The target is the bacterial major cold shock protein: MSDKMKGQVKWFNESKGFGFITPADGSKDVFVHFSAIQGNGFKTLAEGQQVEFTIENGAKAQQLLT

The starting design is an 88-residue minibinder: SYAREIEQARELIATLRENLRALRRESRDRRLKRRIEDLLRRVARLRRMLARPGADVSRIFDRLLRIYEELVEALEEHEEIEREAARQ

Here is the predicted structure of the unmutated complex.
Amino acid sequence: MSDKMKGQVKWFNESKGFGFITPADGSKDVFVHFSAIQGNGFKTLAEGQQVEFTIENGAKAQQLLT
Amino acid sequence: SYAREIEQARELIATLRENLRALRRESRDRRLKRRIEDLLRRVARLRRMLARPGADVSRIFDRLLRIYEELVEALEEHEEIEREAARQ
């Protein structure tokens, strides 16, 4: 079972539902779409918010936990 | 704000361009290279539109998001092609 990576929301555009995460390990910023956010309720992210996630296809954050 | 959205769009454009150019360099498949070049031309056009006074940032974002989805699809196709080649 693969481990999730940790990172911080660089920015998230609430009206468009996407943004970028800066991984804690210093790797390249990755794209995140609101559909990747796990859980019920309000699906948005704030700048600086700490998150855990996996990377799909080398380009896209998935299974994002706040 | 409008100014903040302009900067976000510029960042997305730079990321798309970097990833598409990297994938173009790695791809050995002619059809896939043509797809990538088409995506790069579409990104370049959106970059020019964003630089115009009064650019419709919301519309440009929508189109950039679509191109990002197509980049993900192209990355998946590249990996499939490489897997097939490795099975020779």

The site lay mostly on the target's β-strands, where Trp11, Phe18, Phe20, Phe31 and His33 formed an exposed aromatic patch. Around it were the target's Lys10, Asn13, Glu56, Ala59 and Lys60, and its loop residues Lys16, Lys28 and Asn57. The binder faced this surface with helices 1 and 3. All structures and binding changes here were computed, and none was measured.

Each step mutated the running best, initially the starting design. Mutations are always in the binder, and target residues are identified as such.

## Step 1: Positions 11 and 68

Glu11Trp replaced a helix 1 glutamate that salt-bridged target Lys10 and hydrogen-bonded to target Trp11. Tyr68Ile replaced a helix 3 tyrosine that lay against target Phe31 and hydrogen-bonded to the target's Ala59 backbone. Predicted binding after these mutations was weaker. No reliable pose emerged, so the loss of those polar contacts is only a possible cause.

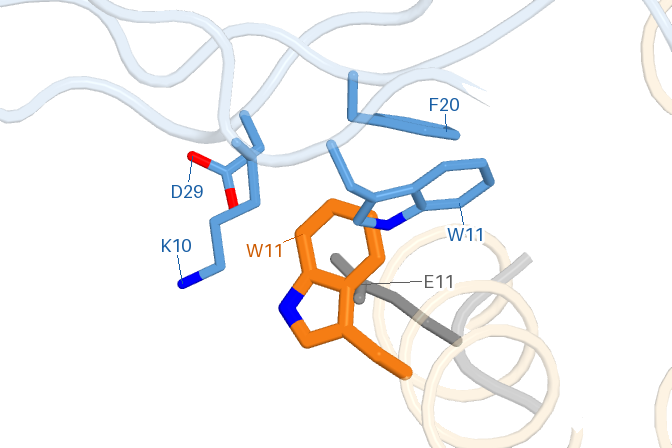
Glu11Trp is shown near target Lys10, Trp11, Phe20 and Asp29, with the old side chain gray, the new one orange and target residues blue. Throughout, dashed lines are the polar contacts of just the one model drawn; only those that persist from model to model count as bonds in the text.

## Step 2: Positions 5 and 68

Glu5Gln changed a residue that grazed target Asn13 and Ser15, while Tyr68Trp enlarged the ring on target Phe31. Against the running best, the pair was predicted to be weaker. Its placement was uncertain, though the indole may have fitted poorly where tyrosine had been.

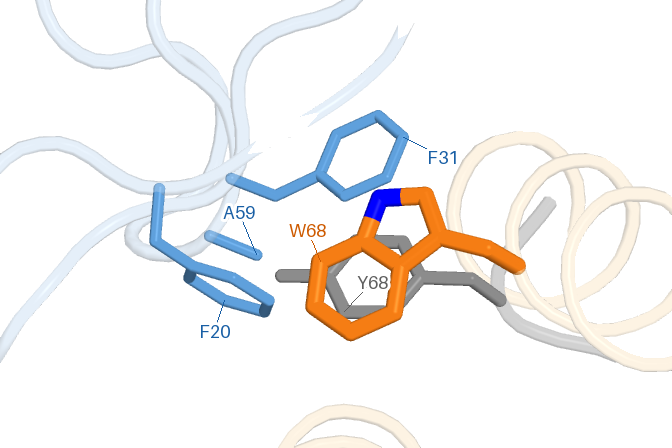
Tyr68Trp is shown with target Phe20, Phe31 and Ala59.

## Step 3: Positions 8, 12 and 62

Gln8Ile, Leu12Phe and Asp62Ala came together. Gln8 had rested on target Trp11 and hydrogen-bonded to target Asn13, Leu12 had covered target Phe18 and Phe20, and Asp62 had salt-bridged target Lys16. With these introduced, we saw far looser predicted binding and no dependable pose. Lost polar contacts and extra bulk could both have contributed.

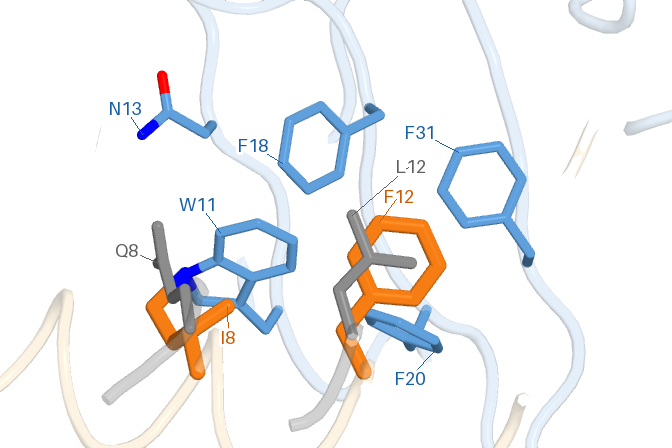
Leu12Phe and Gln8Ile are shown with target Trp11, Asn13, Phe18, Phe20 and Phe31.

## Step 4: Positions 8, 18 and 61

Gln8Leu removed the amide bonded to target Asn13, Glu18Asp shortened the salt-bridge partner of target Lys28, and Phe61Met replaced a ring against target Lys16 and Phe18. The combination was expected to weaken binding greatly. The binder could not be placed with confidence, leaving the cause unresolved.

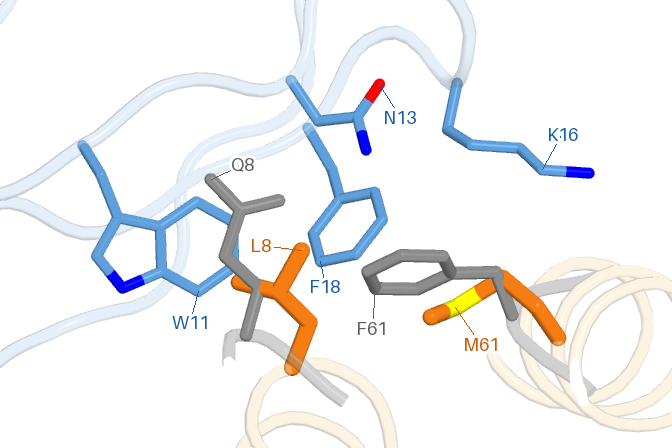
Phe61Met and Gln8Leu are shown with target Trp11, Asn13, Lys16 and Phe18.

## Step 5: Positions 8 and 18

Gln8Glu put a charge on the partner of target Asn13, and Glu18Gln neutralized the partner of target Lys28. Computed binding afterward was weaker, with no settled pose. Both mutations roughly preserved shape, which suggests that charge or hydrogen bonding mattered.

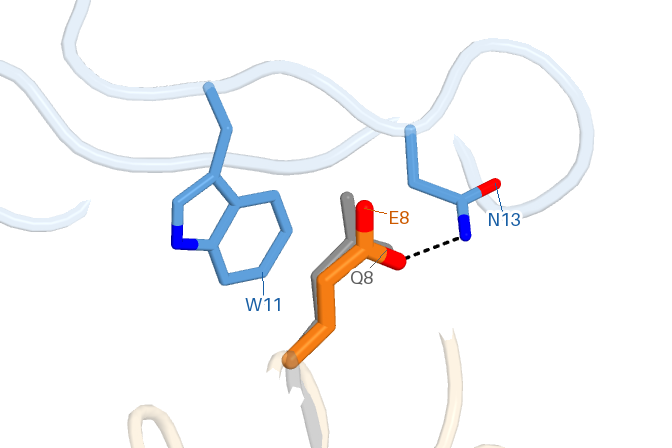
Gln8Glu is shown with target Trp11 and Asn13.

## Step 6: Positions 11 and 12

Glu11Trp removed the acid paired with target Lys10, and Leu12Asn made the residue on target Phe18 and Phe20 polar. Compared with the running best, modelled binding was far weaker. The new contacts were unresolved, but an amide would probably be costly to bury against phenyl rings.

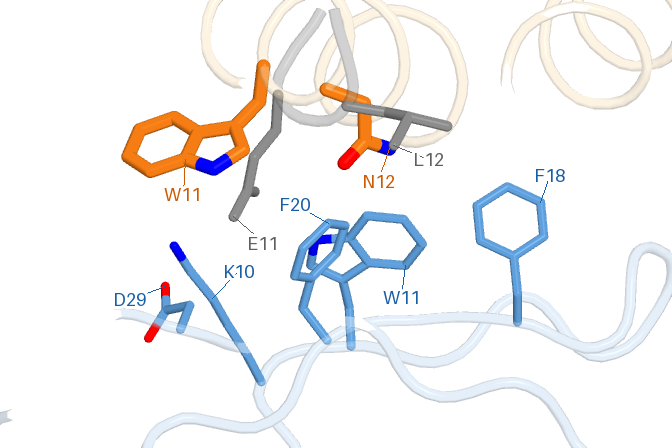
Glu11Trp and Leu12Asn are laid onto the earlier design's pose, with target Lys10, Trp11, Phe18, Phe20 and Asp29.

## Step 7: Positions 4 and 8

Arg4Lys altered the residue salt-bridged to target Glu47, and Gln8Ile replaced the glutamine at target Trp11 and Asn13. Introducing them gave much looser predicted binding and no trustworthy pose. Since lysine kept the charge, I suspect the lost amide, although the mutations were not separated.

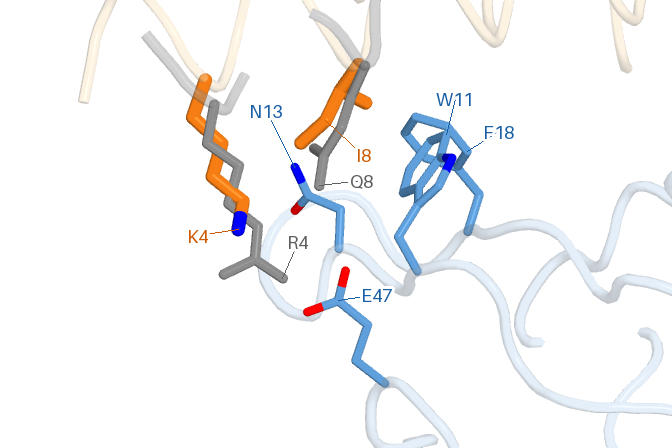
Gln8Ile and Arg4Lys are shown with target Trp11, Asn13, Phe18 and Glu47.

## Step 8: Positions 8 and 62

Gln8Val swapped the partner of target Asn13 for a short, branched side chain, and Asp62Glu lengthened the acid at target Lys16. The pair was expected to weaken binding sharply. The geometry remained uncertain, but valine's inability to form a side-chain hydrogen bond is a plausible factor.

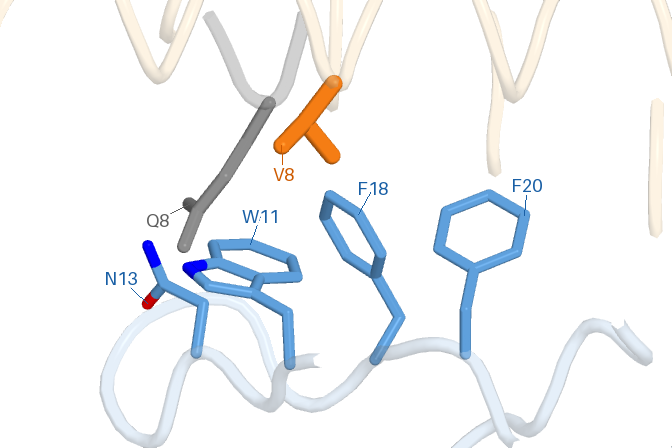
Gln8Val is shown with target Trp11, Asn13, Phe18 and Phe20.

## Step 9: Positions 8, 12 and 76

Gln8Tyr and Leu12Tyr replaced residues over target Trp11, Phe18 and Phe20, while Glu76Tyr replaced one hydrogen-bonded to target Asn57. Predicted binding after these mutations was far weaker. No clear pose formed, and the larger rings may have kept the helices from seating.

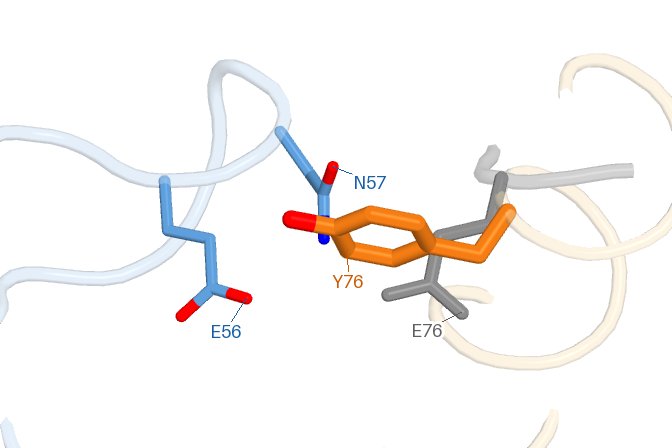
Glu76Tyr is laid onto the earlier design's pose, with target Glu56 and Asn57.

## Step 10: Positions 58 and 68

Ser58Arg changed a residue that hydrogen-bonded to target Lys16 through both backbone and side chain, and Tyr68Asp removed the ring on target Phe31. Relative to the running best, computed binding was far weaker, and the binder's position was ill defined. A positive charge beside lysine and an acid against phenylalanine could each have been unfavorable.

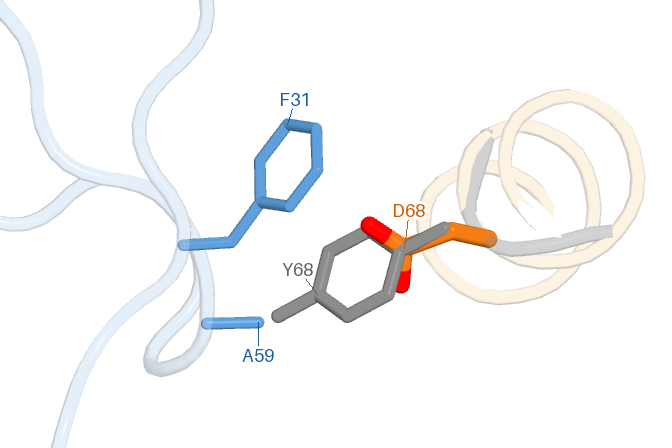
Tyr68Asp is laid onto the earlier design's pose, with target Phe31 and Ala59.

## Step 11: Positions 11 and 68

Glu11Ala trimmed the side chain that met target Lys10 and Trp11, and Tyr68Trp replaced the tyrosine at target Phe31 and Ala59. With both introduced, we saw looser modelled binding. There was no reliable pose to explain it, and the starting design remained the running best.

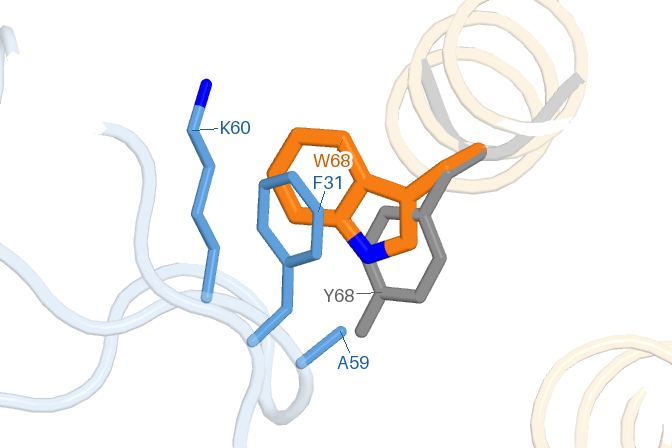
Tyr68Trp is laid onto the earlier design's pose, with target Phe31, Ala59 and Lys60.

## Step 12: Positions 15 and 61

Thr15Trp enlarged a helix 1 residue that touched target Phe20, and Phe61Asp replaced the helix 3 ring on target Lys16 and Phe18. The pair was expected to improve binding and became the running best.

Trp15 reached across target Phe20, Phe31, Ala59 and Lys60, while Asp61 kept the old ring's neighbors. Leu12 traded target Phe20 for target Phe31, and Glu11 picked up target Phe20. Leu65 lost target Phe31, and Tyr68 lost its bond to the target's Ala59 backbone. The indole's broad coverage may have outweighed those losses, though neither mutation was tested alone.

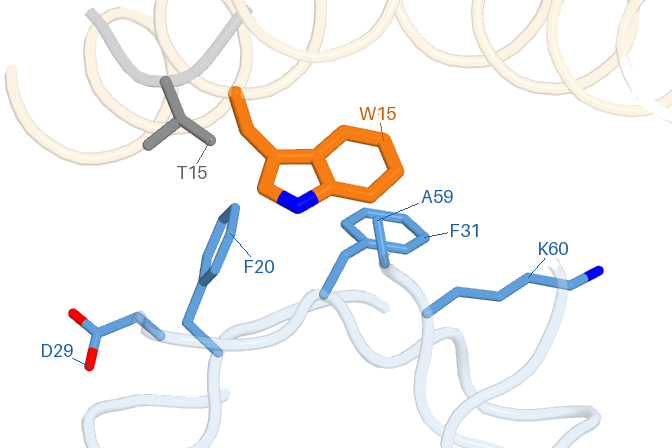
Thr15Trp is shown with target Phe20, Asp29, Phe31, Ala59 and Lys60.

## Step 13: Positions 19 and 61

Asn19Gln lengthened a residue that skimmed target Ala59, and Asp61Leu replaced the acid against target Lys16 and Phe18. Predicted binding afterward was stronger, and both were carried forward.

Gln19 only brushed target Asn57 and Ala59, and Leu61 kept the aspartate's partners. Target Asn13 gained a hydrogen bond from Glu5 and packing from Gln8. Leucine probably suited the phenyl ring and the lysine's hydrocarbon stem better than a carboxylate had.

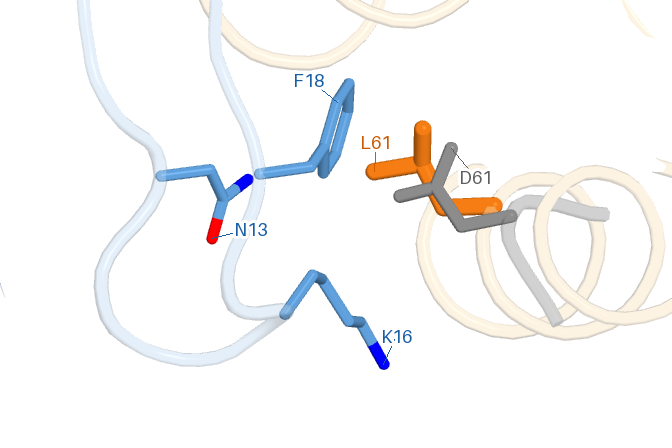
Asp61Leu is shown with target Asn13, Lys16 and Phe18.

## Step 14: Positions 5 and 8

Glu5Lys and Gln8Leu each replaced a residue hydrogen-bonded to target Asn13. Against the running best, the variant was predicted to be far weaker. Lys5 scarcely reached that asparagine, while Leu8 lay against target Trp11, Asn13 and Phe18 without a hydrogen bond. Extra nonpolar contact apparently could not repay the lost polar interactions.

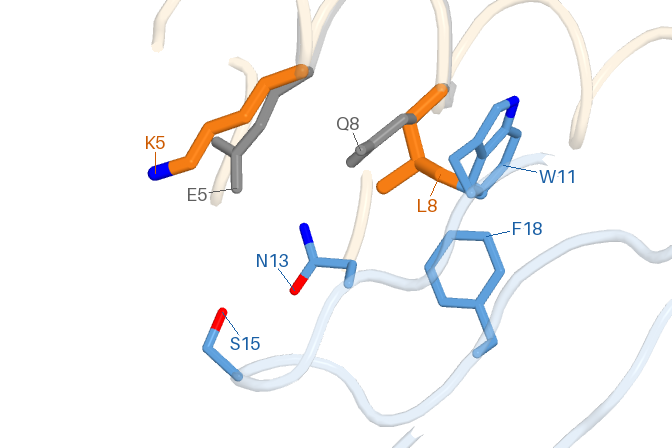
Gln8Leu and Glu5Lys are shown with target Trp11, Asn13, Ser15 and Phe18.

## Step 15: Positions 4, 8 and 18

Arg4Ala and Glu18Ile removed the salt-bridge partners of target Glu47 and Lys28, and Gln8Tyr replaced the glutamine on target Trp11 and Asn13. Introducing them gave looser computed binding. Ala4 and Ile18 made no persistent contact. Tyr8 kept the packing, but neither it nor Glu5 hydrogen-bonded to target Asn13, so the combined polar losses were the likely cost.

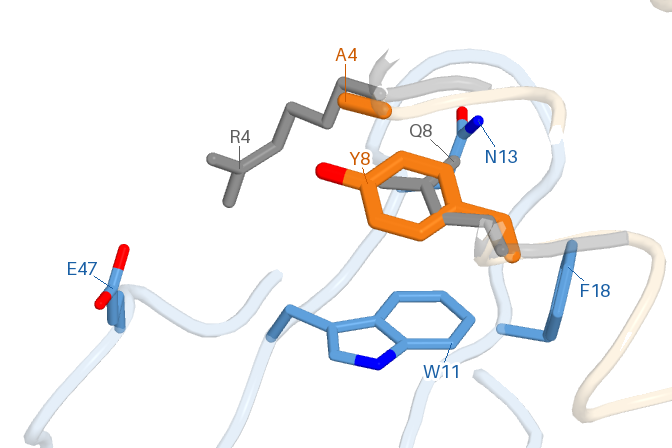
Gln8Tyr and Arg4Ala are shown with target Trp11, Asn13, Phe18 and Glu47.

## Step 16: Positions 11, 15 and 75

Glu11Met replaced an acid that bonded to target Lys10 and Trp11 and touched target Phe20, but sat near the like charge of target Asp29. Trp15Tyr shrank the ring spanning target Phe20, Phe31, Ala59 and Lys60, which by now also hydrogen-bonded to that alanine's backbone. Leu75Glu changed a residue resting on target Asn57. Together they were expected to improve binding, and all were kept.

Met11 lay against target Lys10, Trp11 and Phe20, while Tyr15 retained only target Phe31 and Ala59. Glu75 sat near another acid, target Glu56, and Glu5 lost its bond to target Asn13. Relief of repulsion at position 11 may have helped, as the other contact changes did not explain a gain.

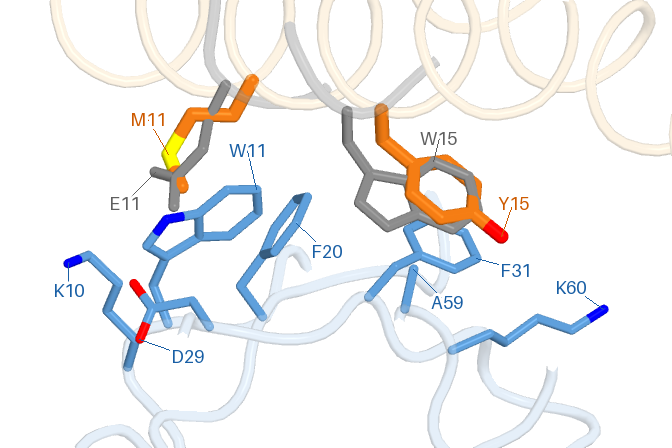
Glu11Met and Trp15Tyr are shown with target Lys10, Trp11, Phe20, Asp29, Phe31, Ala59 and Lys60.

## Step 17: Positions 12 and 61

Leu12Phe enlarged the residue on target Phe18 and Phe31, and Leu61Tyr enlarged the one on target Lys16 and Phe18. Modelled binding after the pair was far weaker. Both rings kept those partners, but Gln8 lost its packing on target Asn13, Ser58 its backbone bond to target Lys16, and Leu65 its contact with target Phe18. The added bulk probably pushed these neighbors away from the surface.

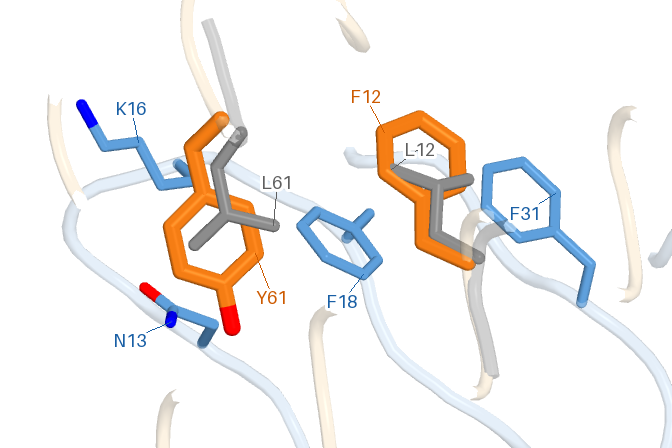
Leu12Phe and Leu61Tyr are shown with target Asn13, Lys16, Phe18 and Phe31.

## Step 18: Positions 8 and 12

Gln8Phe removed the amide at target Trp11 and Asn13, and Leu12Arg replaced the leucine on target Phe18 and Phe31. Compared with the running best, predicted binding was far weaker, and no convincing pose emerged. Burying a charge on the aromatic patch while losing a hydrogen bond could account for it.

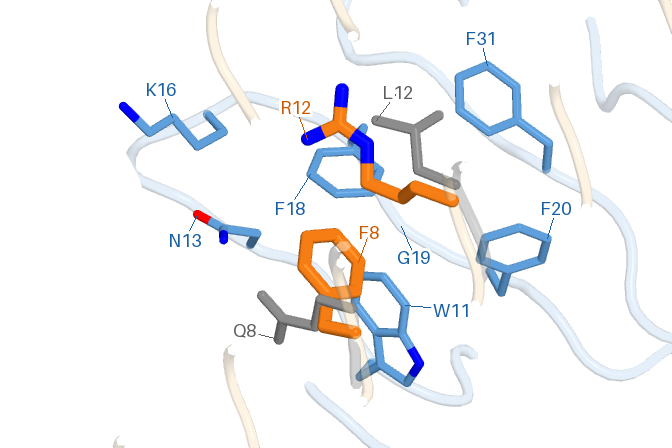
Leu12Arg and Gln8Phe are laid onto the earlier design's pose, with target Trp11, Asn13, Lys16, Phe18, Gly19, Phe20 and Phe31.

## Step 19: Positions 11 and 15

Met11Ala shortened the side chain on target Lys10, Trp11 and Phe20, and Tyr15Trp enlarged the ring on target Phe31 and Ala59. With both introduced, predicted binding held about steady, and the running best stayed unchanged.

Ala11 only grazed target Trp11 and Phe20, while Trp15 regained target Phe20, Lys60 and the bond to the target's Ala59 backbone. A gain at one position may have offset a loss at the other.

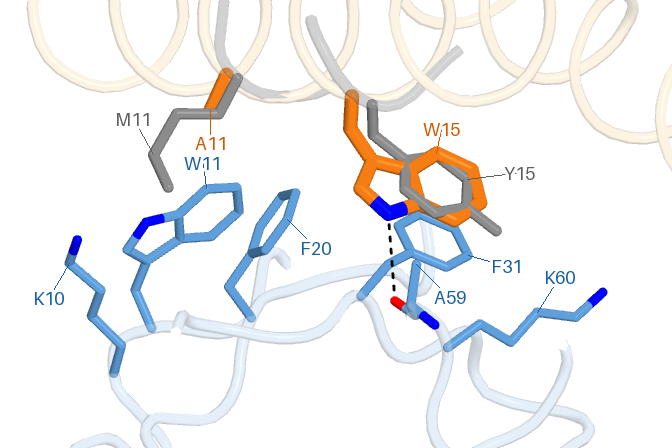
Tyr15Trp and Met11Ala are shown with target Lys10, Trp11, Phe20, Phe31, Ala59 and Lys60.

## The overall best

The best design in the series came from step 16: SYAREIEQARMLIAYLREQLRALRRESRDRRLKRRIEDLLRRVARLRRMLARPGADVSRILDRLLRIYEELVEAEEEHEEIEREAARQ

It differed from the start by Glu11Met, Thr15Tyr, Asn19Gln, Phe61Leu and Leu75Glu. Its predicted binding was far stronger than the starting design's, and its interface was modelled with confidence.

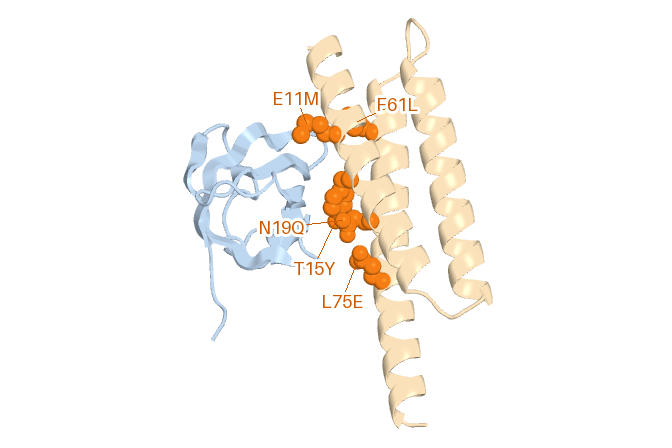
The final complex is shown with the target pale blue, the binder pale orange and the side chains that differ from the start as orange spheres.

## What this target wants

The predictions favored nonpolar side chains sized to fit the target's aromatic patch. On helix 1, that meant methionine at 11 over target Trp11 and Phe20, leucine at 12 on target Phe18 and Phe31, and tyrosine or tryptophan at 15 reaching target Phe31 and Ala59. On helix 3, it meant leucines at 61 and 65 against target Lys16 and Phe18. Tyr68 completed the cover, lying against target Phe31 and His33 and hydrogen-bonding to target Lys60.

Around the rim, the predictions favored polar partners: Gln8 for target Asn13, Ser58 and Asp62 for target Lys16, and Glu18 for target Lys28.

Every variant that replaced Gln8, Leu12 or Tyr68 fared worse, although each carried other mutations too. The predictions therefore argued for keeping those residues, and for avoiding polar or charged side chains at 12, bulky rings at 12 and 61 together, and any trade of the hydrogen bond at 8 for nonpolar contact.